# Editing a minibinder against TsaE

The target is the tRNA threonylcarbamoyladenosine biosynthesis protein TsaE from Aquificota.

Target sequence: MEALGASLARRLTGKEVICLRGDLGSGKTTFVRGLARGLGVKREYQIRSPTFTLANEYPTASGKLIHVDLYRVRDFDWSEFVGEGVVAVEWGEGELCDVEVEIEICGESGRRVRIRFRR

Starting binder sequence: NIEHFFIFEIYDTNDELMFSIEFIDVSEEDVEYAFDYIFDDAPPGKYLVYVDDDGDLQIVKIQ

In silico complex, binder last:
Amino acid sequence: MEALGASLARRLTGKEVICLRGDLGSGKTTFVRGLARGLGVKREYQIRSPTFTLANEYPTASGKLIHVDLYRVRDFDWSEFVGEGVVAVEWGEGELCDVEVEIEICGESGRRVRIRFRR
Amino acid sequence: NIEHFFIFEIYDTNDELMFSIEFIDVSEEDVEYAFDYIFDDAPPGKYLVYVDDDGDLQIVKIQ
């Protein structure tokens, strides 16, 4: 998951909305750690799910990474972050998503990951 | 670390499957290298990624 996030991040323009879906423990936050690494977020910034803060921002080489988690507050209005940097939205969906990542747990340790480029 | 069994499916902007990639017992570094190859230059298709008996990473188009 982290390796995929890092590779994808190096192909971003800096304003994409990346929406992440999958059950708890599927790898959404690990994918965001990969995005952070590929965007140049410093390692001293520990990437953790913003379940209670709703959004965390991290400086990148070319802007910022905005990490949103809708698990606790599904109707949180995150649309104001669009265009401000790369926006990674755990439990995100809808028309604002530029990239959709679906993570399915297969057995004890397997994963099926679907990546859809919407634009 | 060695990646567990993973299947990745990548769809383009037309909602058409571009890549299906299966990783078998490869390291995180090998996985990242394979994704970089795929995102940059690989033709669409089905890929198997593994380490052969000589210890060499193989990225094999099987469809």

All structures here are computed, and the effects on binding are predictions from them that no experiment has tested.

## Candidate 1: E3P

Each candidate is compared with the baseline, the best design so far, which at first is the starting binder. Binder E3 lies in a loop and only grazes target M1. With proline there, the design ranks about the same, so the baseline stands. P3 just reaches target S109, and such marginal contact probably leaves little to gain or lose.

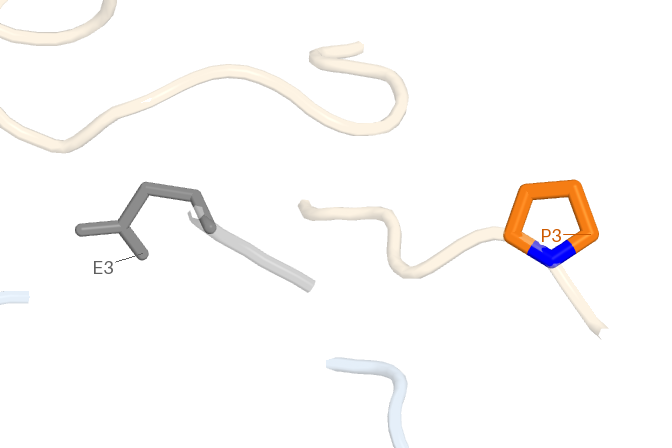
E3P, with the old binder overlaid on the new pose, the old side chain gray and the new one orange; target residues, blue in close-ups, are too distant to appear here. Each close-up shows one of several predicted models, with close polar atoms joined by dashes; the description keeps to bonds found in a majority of the models.

## Candidate 2: E9D/I10L/T13Q/D36W

In the binder's first strand, E9 forms a salt bridge with target R114, and I10 rests against target I115 and F117. Binder loop residue T13 touches target F117 and R119, while D36, in the binder's helix, hydrogen-bonds to target S7 and pairs with R10 and R11.

The combination is computed to be unfavorable and is dropped. D9 pairs with target R112 instead, L10 keeps the same neighbors, and Q13 makes a backbone hydrogen bond with target F117. W36 finds no lasting contact, and binder D40 loses its bridge to target R11. The lost charge pairs may matter, but no single edit can be blamed.

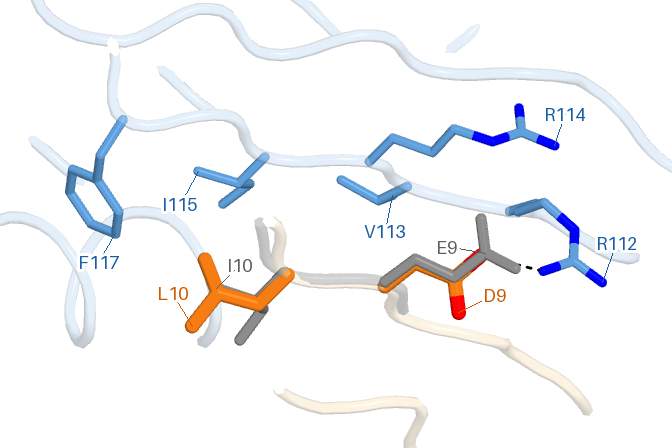
E9D and I10L with target R112, V113, R114, I115 and F117.

## Candidate 3: T13V

Binder T13, beside target F117 and R119, trades its hydroxyl for a methyl group. The modelled interface is of about equal quality, and threonine stays. V13 touches target R118 and R119 and bonds to F117 through its backbone, suggesting that the hydroxyl is dispensable.

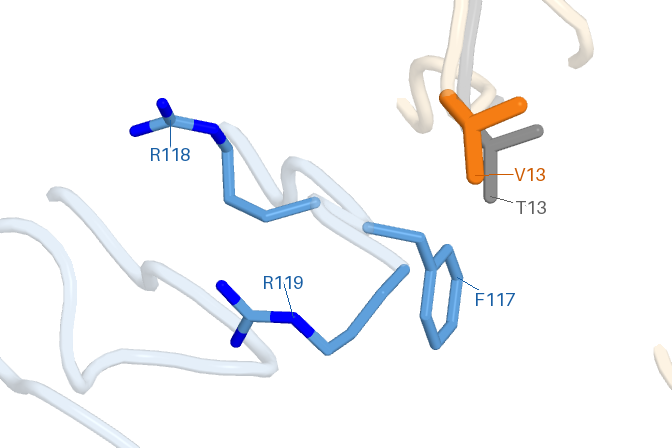
T13V beside target F117, R118 and R119.

## Candidate 4: D12M

Binder D12, in the same loop, makes only glancing contact with target F117. Methionine leaves the ranking essentially unchanged and is not kept. M12 does settle against that ring, but binder T13 exchanges its own packing there for a backbone hydrogen bond, so gain and loss may cancel.

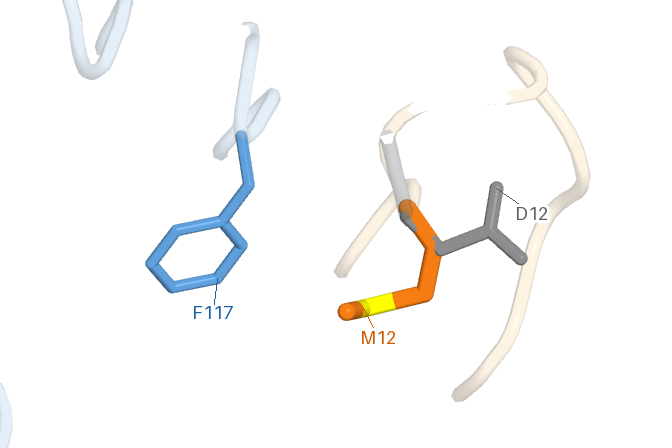
D12M next to target F117.

## Candidate 5: D15Y

Binder loop residue D15 forms a salt bridge with target R116. When tyrosine replaces it, the modelled interaction gets weaker, so aspartate remains. Y15 lies against the same arginine but has no negative charge to offer. Charge pairing appears to be worth more here than aromatic contact.

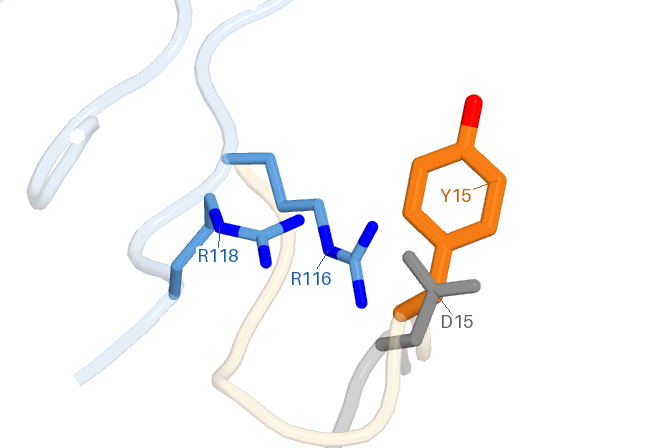
D15Y with target R116 and R118.

## Candidate 6: E28R

E28, in the binder's helix, sits near another negative charge, target E2. Reversing the binder's charge is computed to be roughly neutral, and the baseline holds. R28 only brushes target E2 and A3, forming no salt bridge. The original repulsion probably costs little.

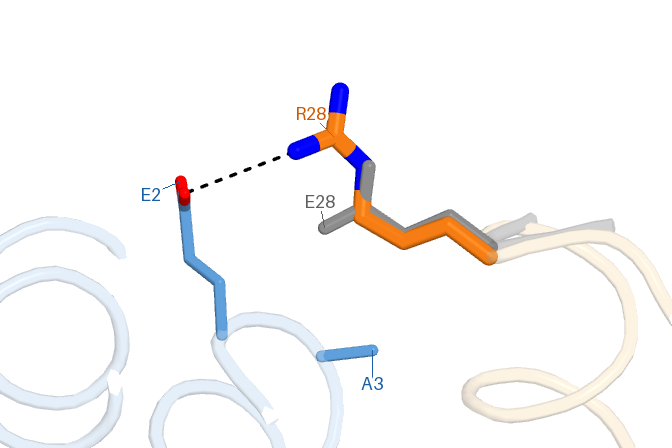
E28R near target E2 and A3.

## Candidate 7: I10S

From the binder's first strand, I10 makes hydrophobic contact with target I115 and F117. The serine variant ranks worse and is set aside. S10 holds no consistent contact, and the backbone hydrogen bond between binder F5 and target R111 also disappears. A small polar side chain likely leaves the nonpolar patch uncovered and loosens the strand pairing.

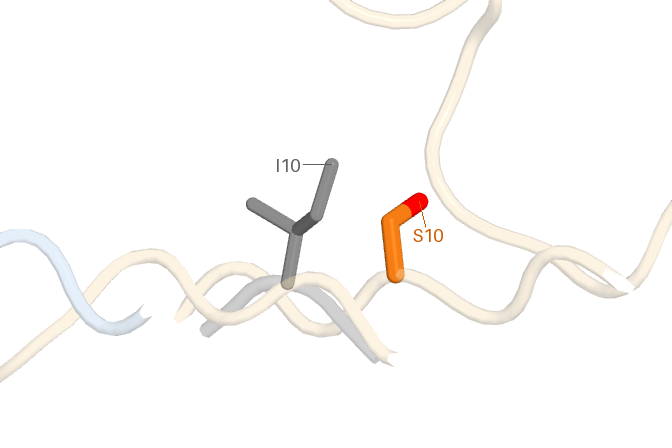
I10S, with the old binder overlaid on the new pose and no target residue near enough to draw.

## Candidate 8: F8R

Binder F8, also in the first strand, sits against target L4 and V113. With arginine in its place, the modelled interface deteriorates sharply, and the edit is rejected. R8 still reaches target V113 but loses L4, while binder F5 loses its bond to target R111 and binder F6 leaves target M1. The likely cost is a charge placed among hydrophobic side chains, with no partner to compensate for lost water.

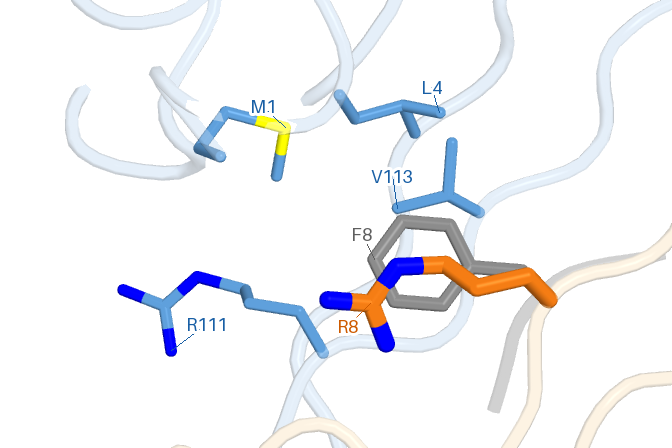
F8R among target M1, L4, R111 and V113.

## Candidate 9: F8V

The same binder phenylalanine, touching target L4 and V113, now becomes valine. This candidate ranks far better and becomes the baseline.

V8 retains only the contact with target L4. Elsewhere, binder E9 gains contact with target R112, and binder E28 no longer has its charge close to target E2. Valine is nonpolar and favors strands, and its smaller size may let the two proteins fit together more comfortably. The contacts alone do not explain so large a gain.

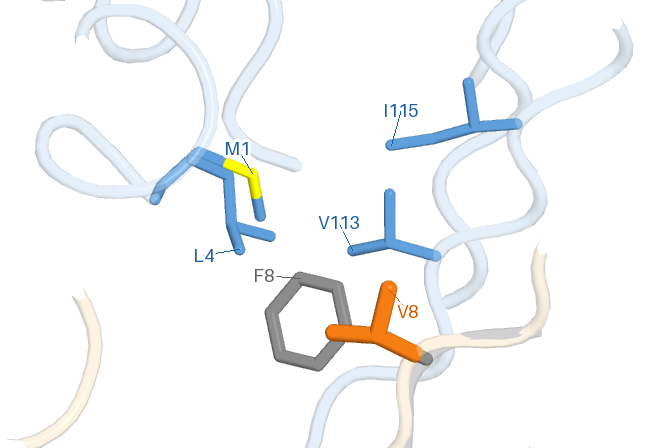
F8V with target M1, L4, V113 and I115.

## Candidate 10: F6M

In the new baseline, binder strand residue F6 touches target M1, L4, R111 and V113. Methionine is computed to be favorable, and F6M is carried forward with F8V. M6 keeps these partners except M1, and binder F5 gains contact with target C106. A flexible hydrophobic chain plausibly fits between the target's helix and strand more easily than a rigid ring.

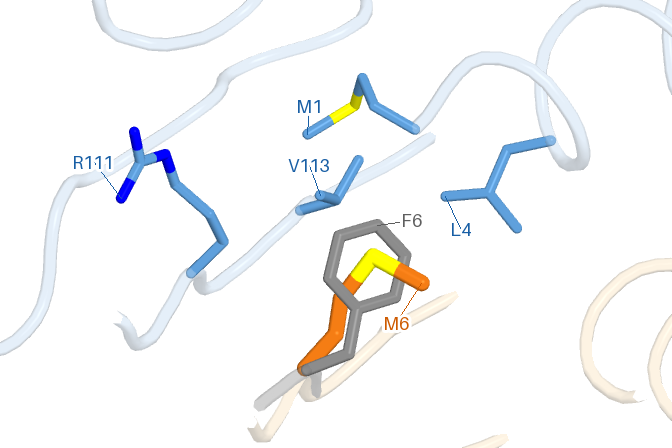
F6M among target M1, L4, R111 and V113.

## Candidate 11: E3K

Binder loop residue E3 now skims target S109. Lysine makes no appreciable difference to the ranking, so the baseline is unchanged. Both K3 and binder F5 gain backbone hydrogen bonds to target S109. As with proline, the identity of this peripheral side chain seems to matter little.

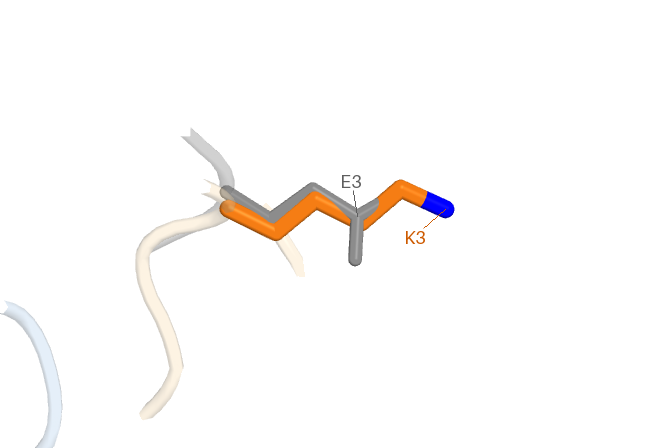
E3K, with no target residue close enough to be shown.

## Candidate 12: E3K/E22L/V31K/F35L

Binder E3 lies at the edge of contact with target S109, and E22, in the binder's second strand, has no steady target partner. In the binder's helix, V31 touches target A3, and F35 touches target L4 and S7. The modelled interface improves, and all four edits enter the baseline.

K3, L22 and K31 meet the target much as their predecessors do, while L35 keeps only target L4. Binder F5 gains packing and a backbone bond with target S109, and binder M6 reaches target M1. A smaller residue at position 35 may help the binder settle, but the credit belongs to the group, since only E3K has been tried alone and it was neutral.

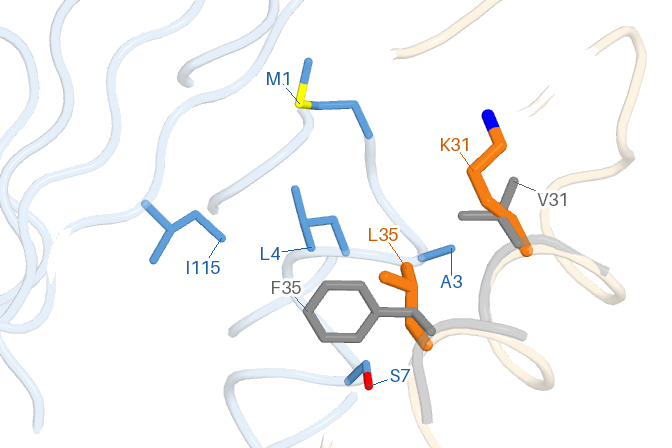
F35L and V31K with target M1, A3, L4, S7 and I115.

## Candidate 13: M6L/Y11S/E28Y/D36Y

On the binder's first strand, M6 touches target M1, L4 and V113, while Y11 lies against target R114 and R116 and makes backbone bonds with I115 and F117. On its helix, E28 hydrogen-bonds to the backbone of target M1, E2 and A3, and D36 engages target S7, R10 and R11.

Together the edits are computed to be highly unfavorable, and none is kept. The binder adopts a different pose, in which L6, S11 and Y28 lack stable contacts and Y36 leans on target S7 and R10. Altering strand and helix together probably removes too much support, though the shift obscures each edit's part.

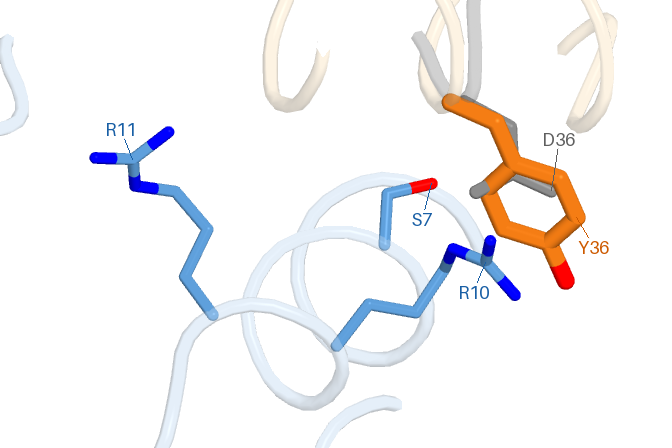
D36Y with target S7, R10 and R11.

## Candidate 14: D36S

Binder D36, hydrogen-bonded to target S7 and paired with R10 and R11, is now edited alone. The serine variant ranks about level with the baseline, which keeps aspartate. S36 makes no persistent contact, although binder L35 gains one with target S7. The salt bridges thus appear dispensable, so the setbacks involving tryptophan or tyrosine here may reflect their bulk or the accompanying edits.

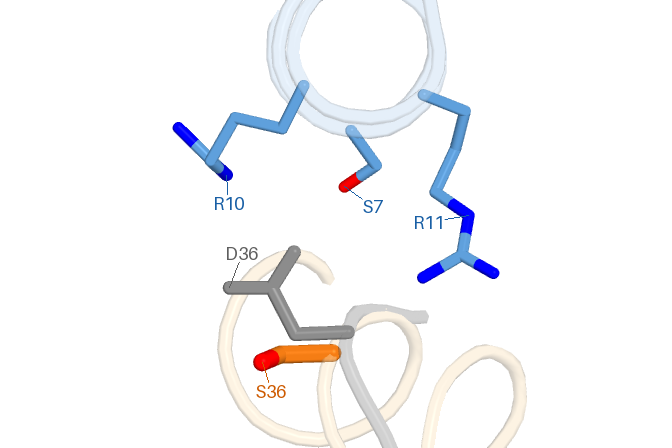
D36S with target S7, R10 and R11.

## Candidate 15: F5H/D36Y/F39N/D40V

Binder strand residue F5 covers target C106, S109 and G110. Along the binder's helix, D36 engages target S7, R10 and R11, F39 touches target S7, L8 and R11, and D40 pairs with that same R11. The modelled interaction gets weaker, and the set is discarded.

H5 keeps target G110 and a backbone bond to R111. Y36 touches target R10, N39 hydrogen-bonds to target R11, and V40 has no regular partner. Reduced hydrophobic coverage and the loss of both acids near R11 are plausible causes that this candidate cannot separate.

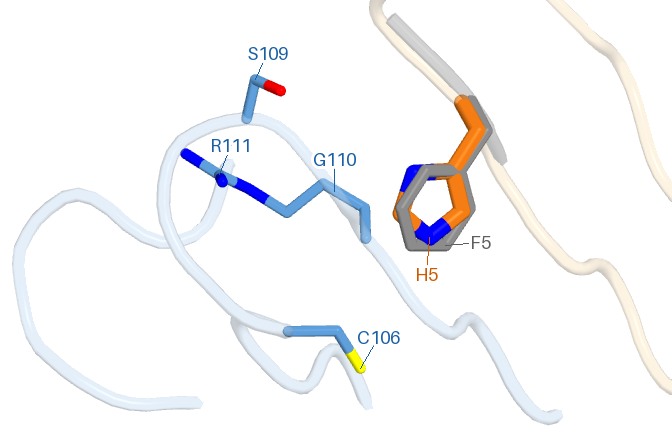
F5H beside target C106, S109, G110 and R111.

## Candidate 16: H4S/D30E/F39M/D41E

Binder loop residue H4 scarcely meets target S109. In the binder's helix, D30 and D41 have no steady target partners, whereas F39 rests on target S7, L8 and R11. The combined change is computed to be about neutral and is not adopted. S4, E30 and E41 stay peripheral, and M39 touches only target R11. Gains elsewhere, including a salt bridge from binder E9 to target R112, may offset the lost packing.

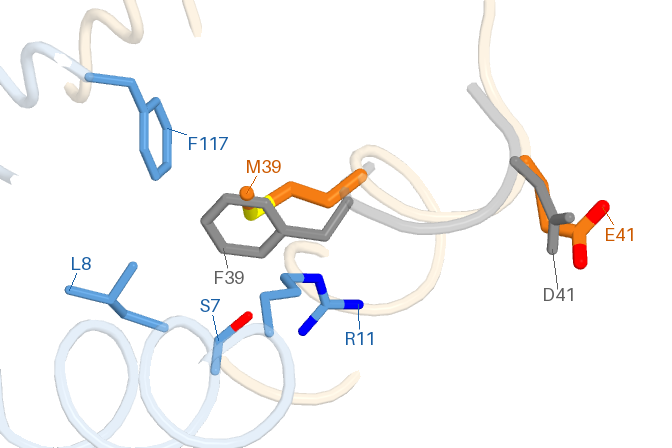
F39M and D41E with target S7, L8, R11 and F117.

## Candidate 17: M6I/S20D/S27D/K31A

Binder M6 nestles against target M1, L4 and V113, and binder K31 touches target A3. S20, in the binder's second strand, and S27, in a binder loop, make no sustained target contact. This candidate ranks far worse, leaving the baseline in place.

I6 touches only target R111, A31 hardly reaches target A3, and neither aspartate engages the target. Isoleucine branches close to the backbone and may be unable to follow methionine into the hydrophobic patch, although the other edits could also contribute.

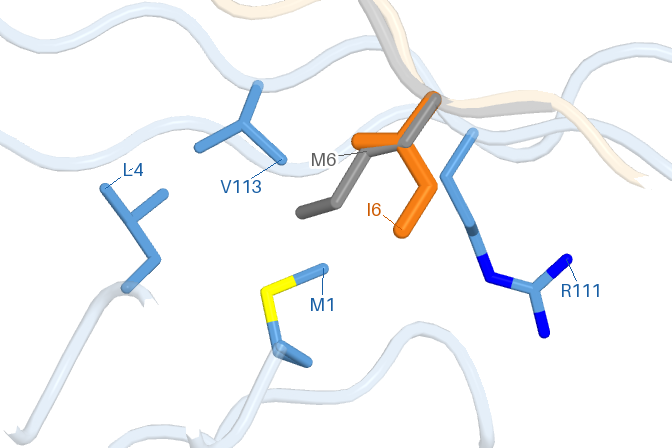
M6I with target M1, L4, R111 and V113.

## Candidate 18: L35I

Binder helix residue L35 touches target L4. With isoleucine, the modelled interaction is about as strong, and leucine is retained. I35 reaches target A3 and S7 as well as L4, yet the wider contact brings no clear benefit. Either medium-sized hydrophobic side chain seems adequate.

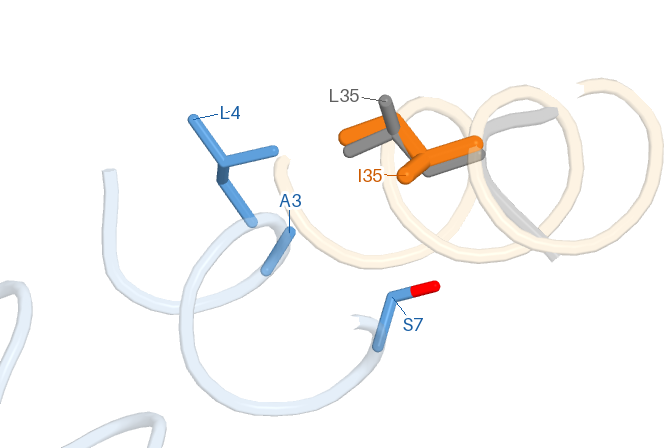
L35I against target A3, L4 and S7.

## The resulting design

The best design overall is candidate 12, which carries E3K/F6M/F8V/E22L/V31K/F35L. It ranks far better than the starting binder, and its interface is predicted with confidence.

Final binder sequence: NIKHFMIVEIYDTNDELMFSILFIDVSEEDKEYALDYIFDDAPPGKYLVYVDDDGDLQIVKIQ

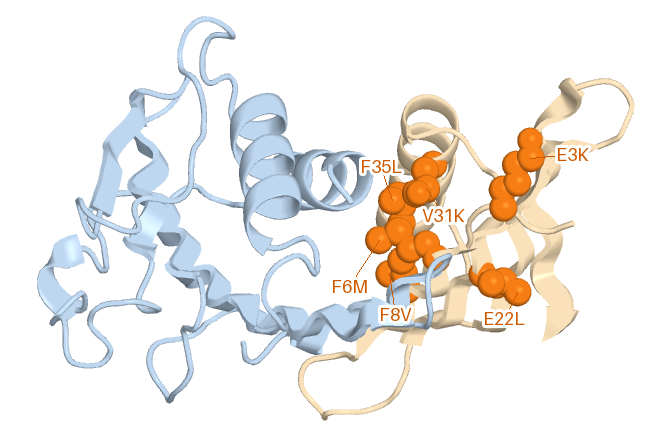
The whole final complex, with the target pale blue, the binder pale orange and side chains that differ from the start as orange spheres.

## What TsaE wants from a binder

The predictions favor a binder strand whose positions 5, 7, 9 and 11 make backbone hydrogen bonds along target S109 to F117. The clearest side-chain preferences lie between those positions: flexible methionine at 6 against target M1, L4 and V113, compact valine at 8 against target L4, and hydrophobic isoleucine at 10 against target F117. Nearby, an acid at binder position 15 is favored opposite target R116. The best design also keeps aromatic F5 and Y11 and acidic E9, though none is tested alone.

The binder's helix covers the target's N-terminal helix, with leucine or isoleucine at position 35 meeting target L4. Binder E32, D36 and D40 face a basic patch of target R10, R11 and R37, although D36 can become serine at little predicted cost. Binder loop positions 3, 12 and 13 tolerate the single edits tried.

The predictions argue against arginine at binder position 8, a small polar residue at 10 and loss of the charge at 15, and they prefer slimmer side chains to phenylalanine at 6 and 8. Branched residues at 6 and large aromatics at 36 deserve caution, but appear only in combined edits. Overall, the models favor nonpolar side chains that fit the available space over those that simply make more contacts.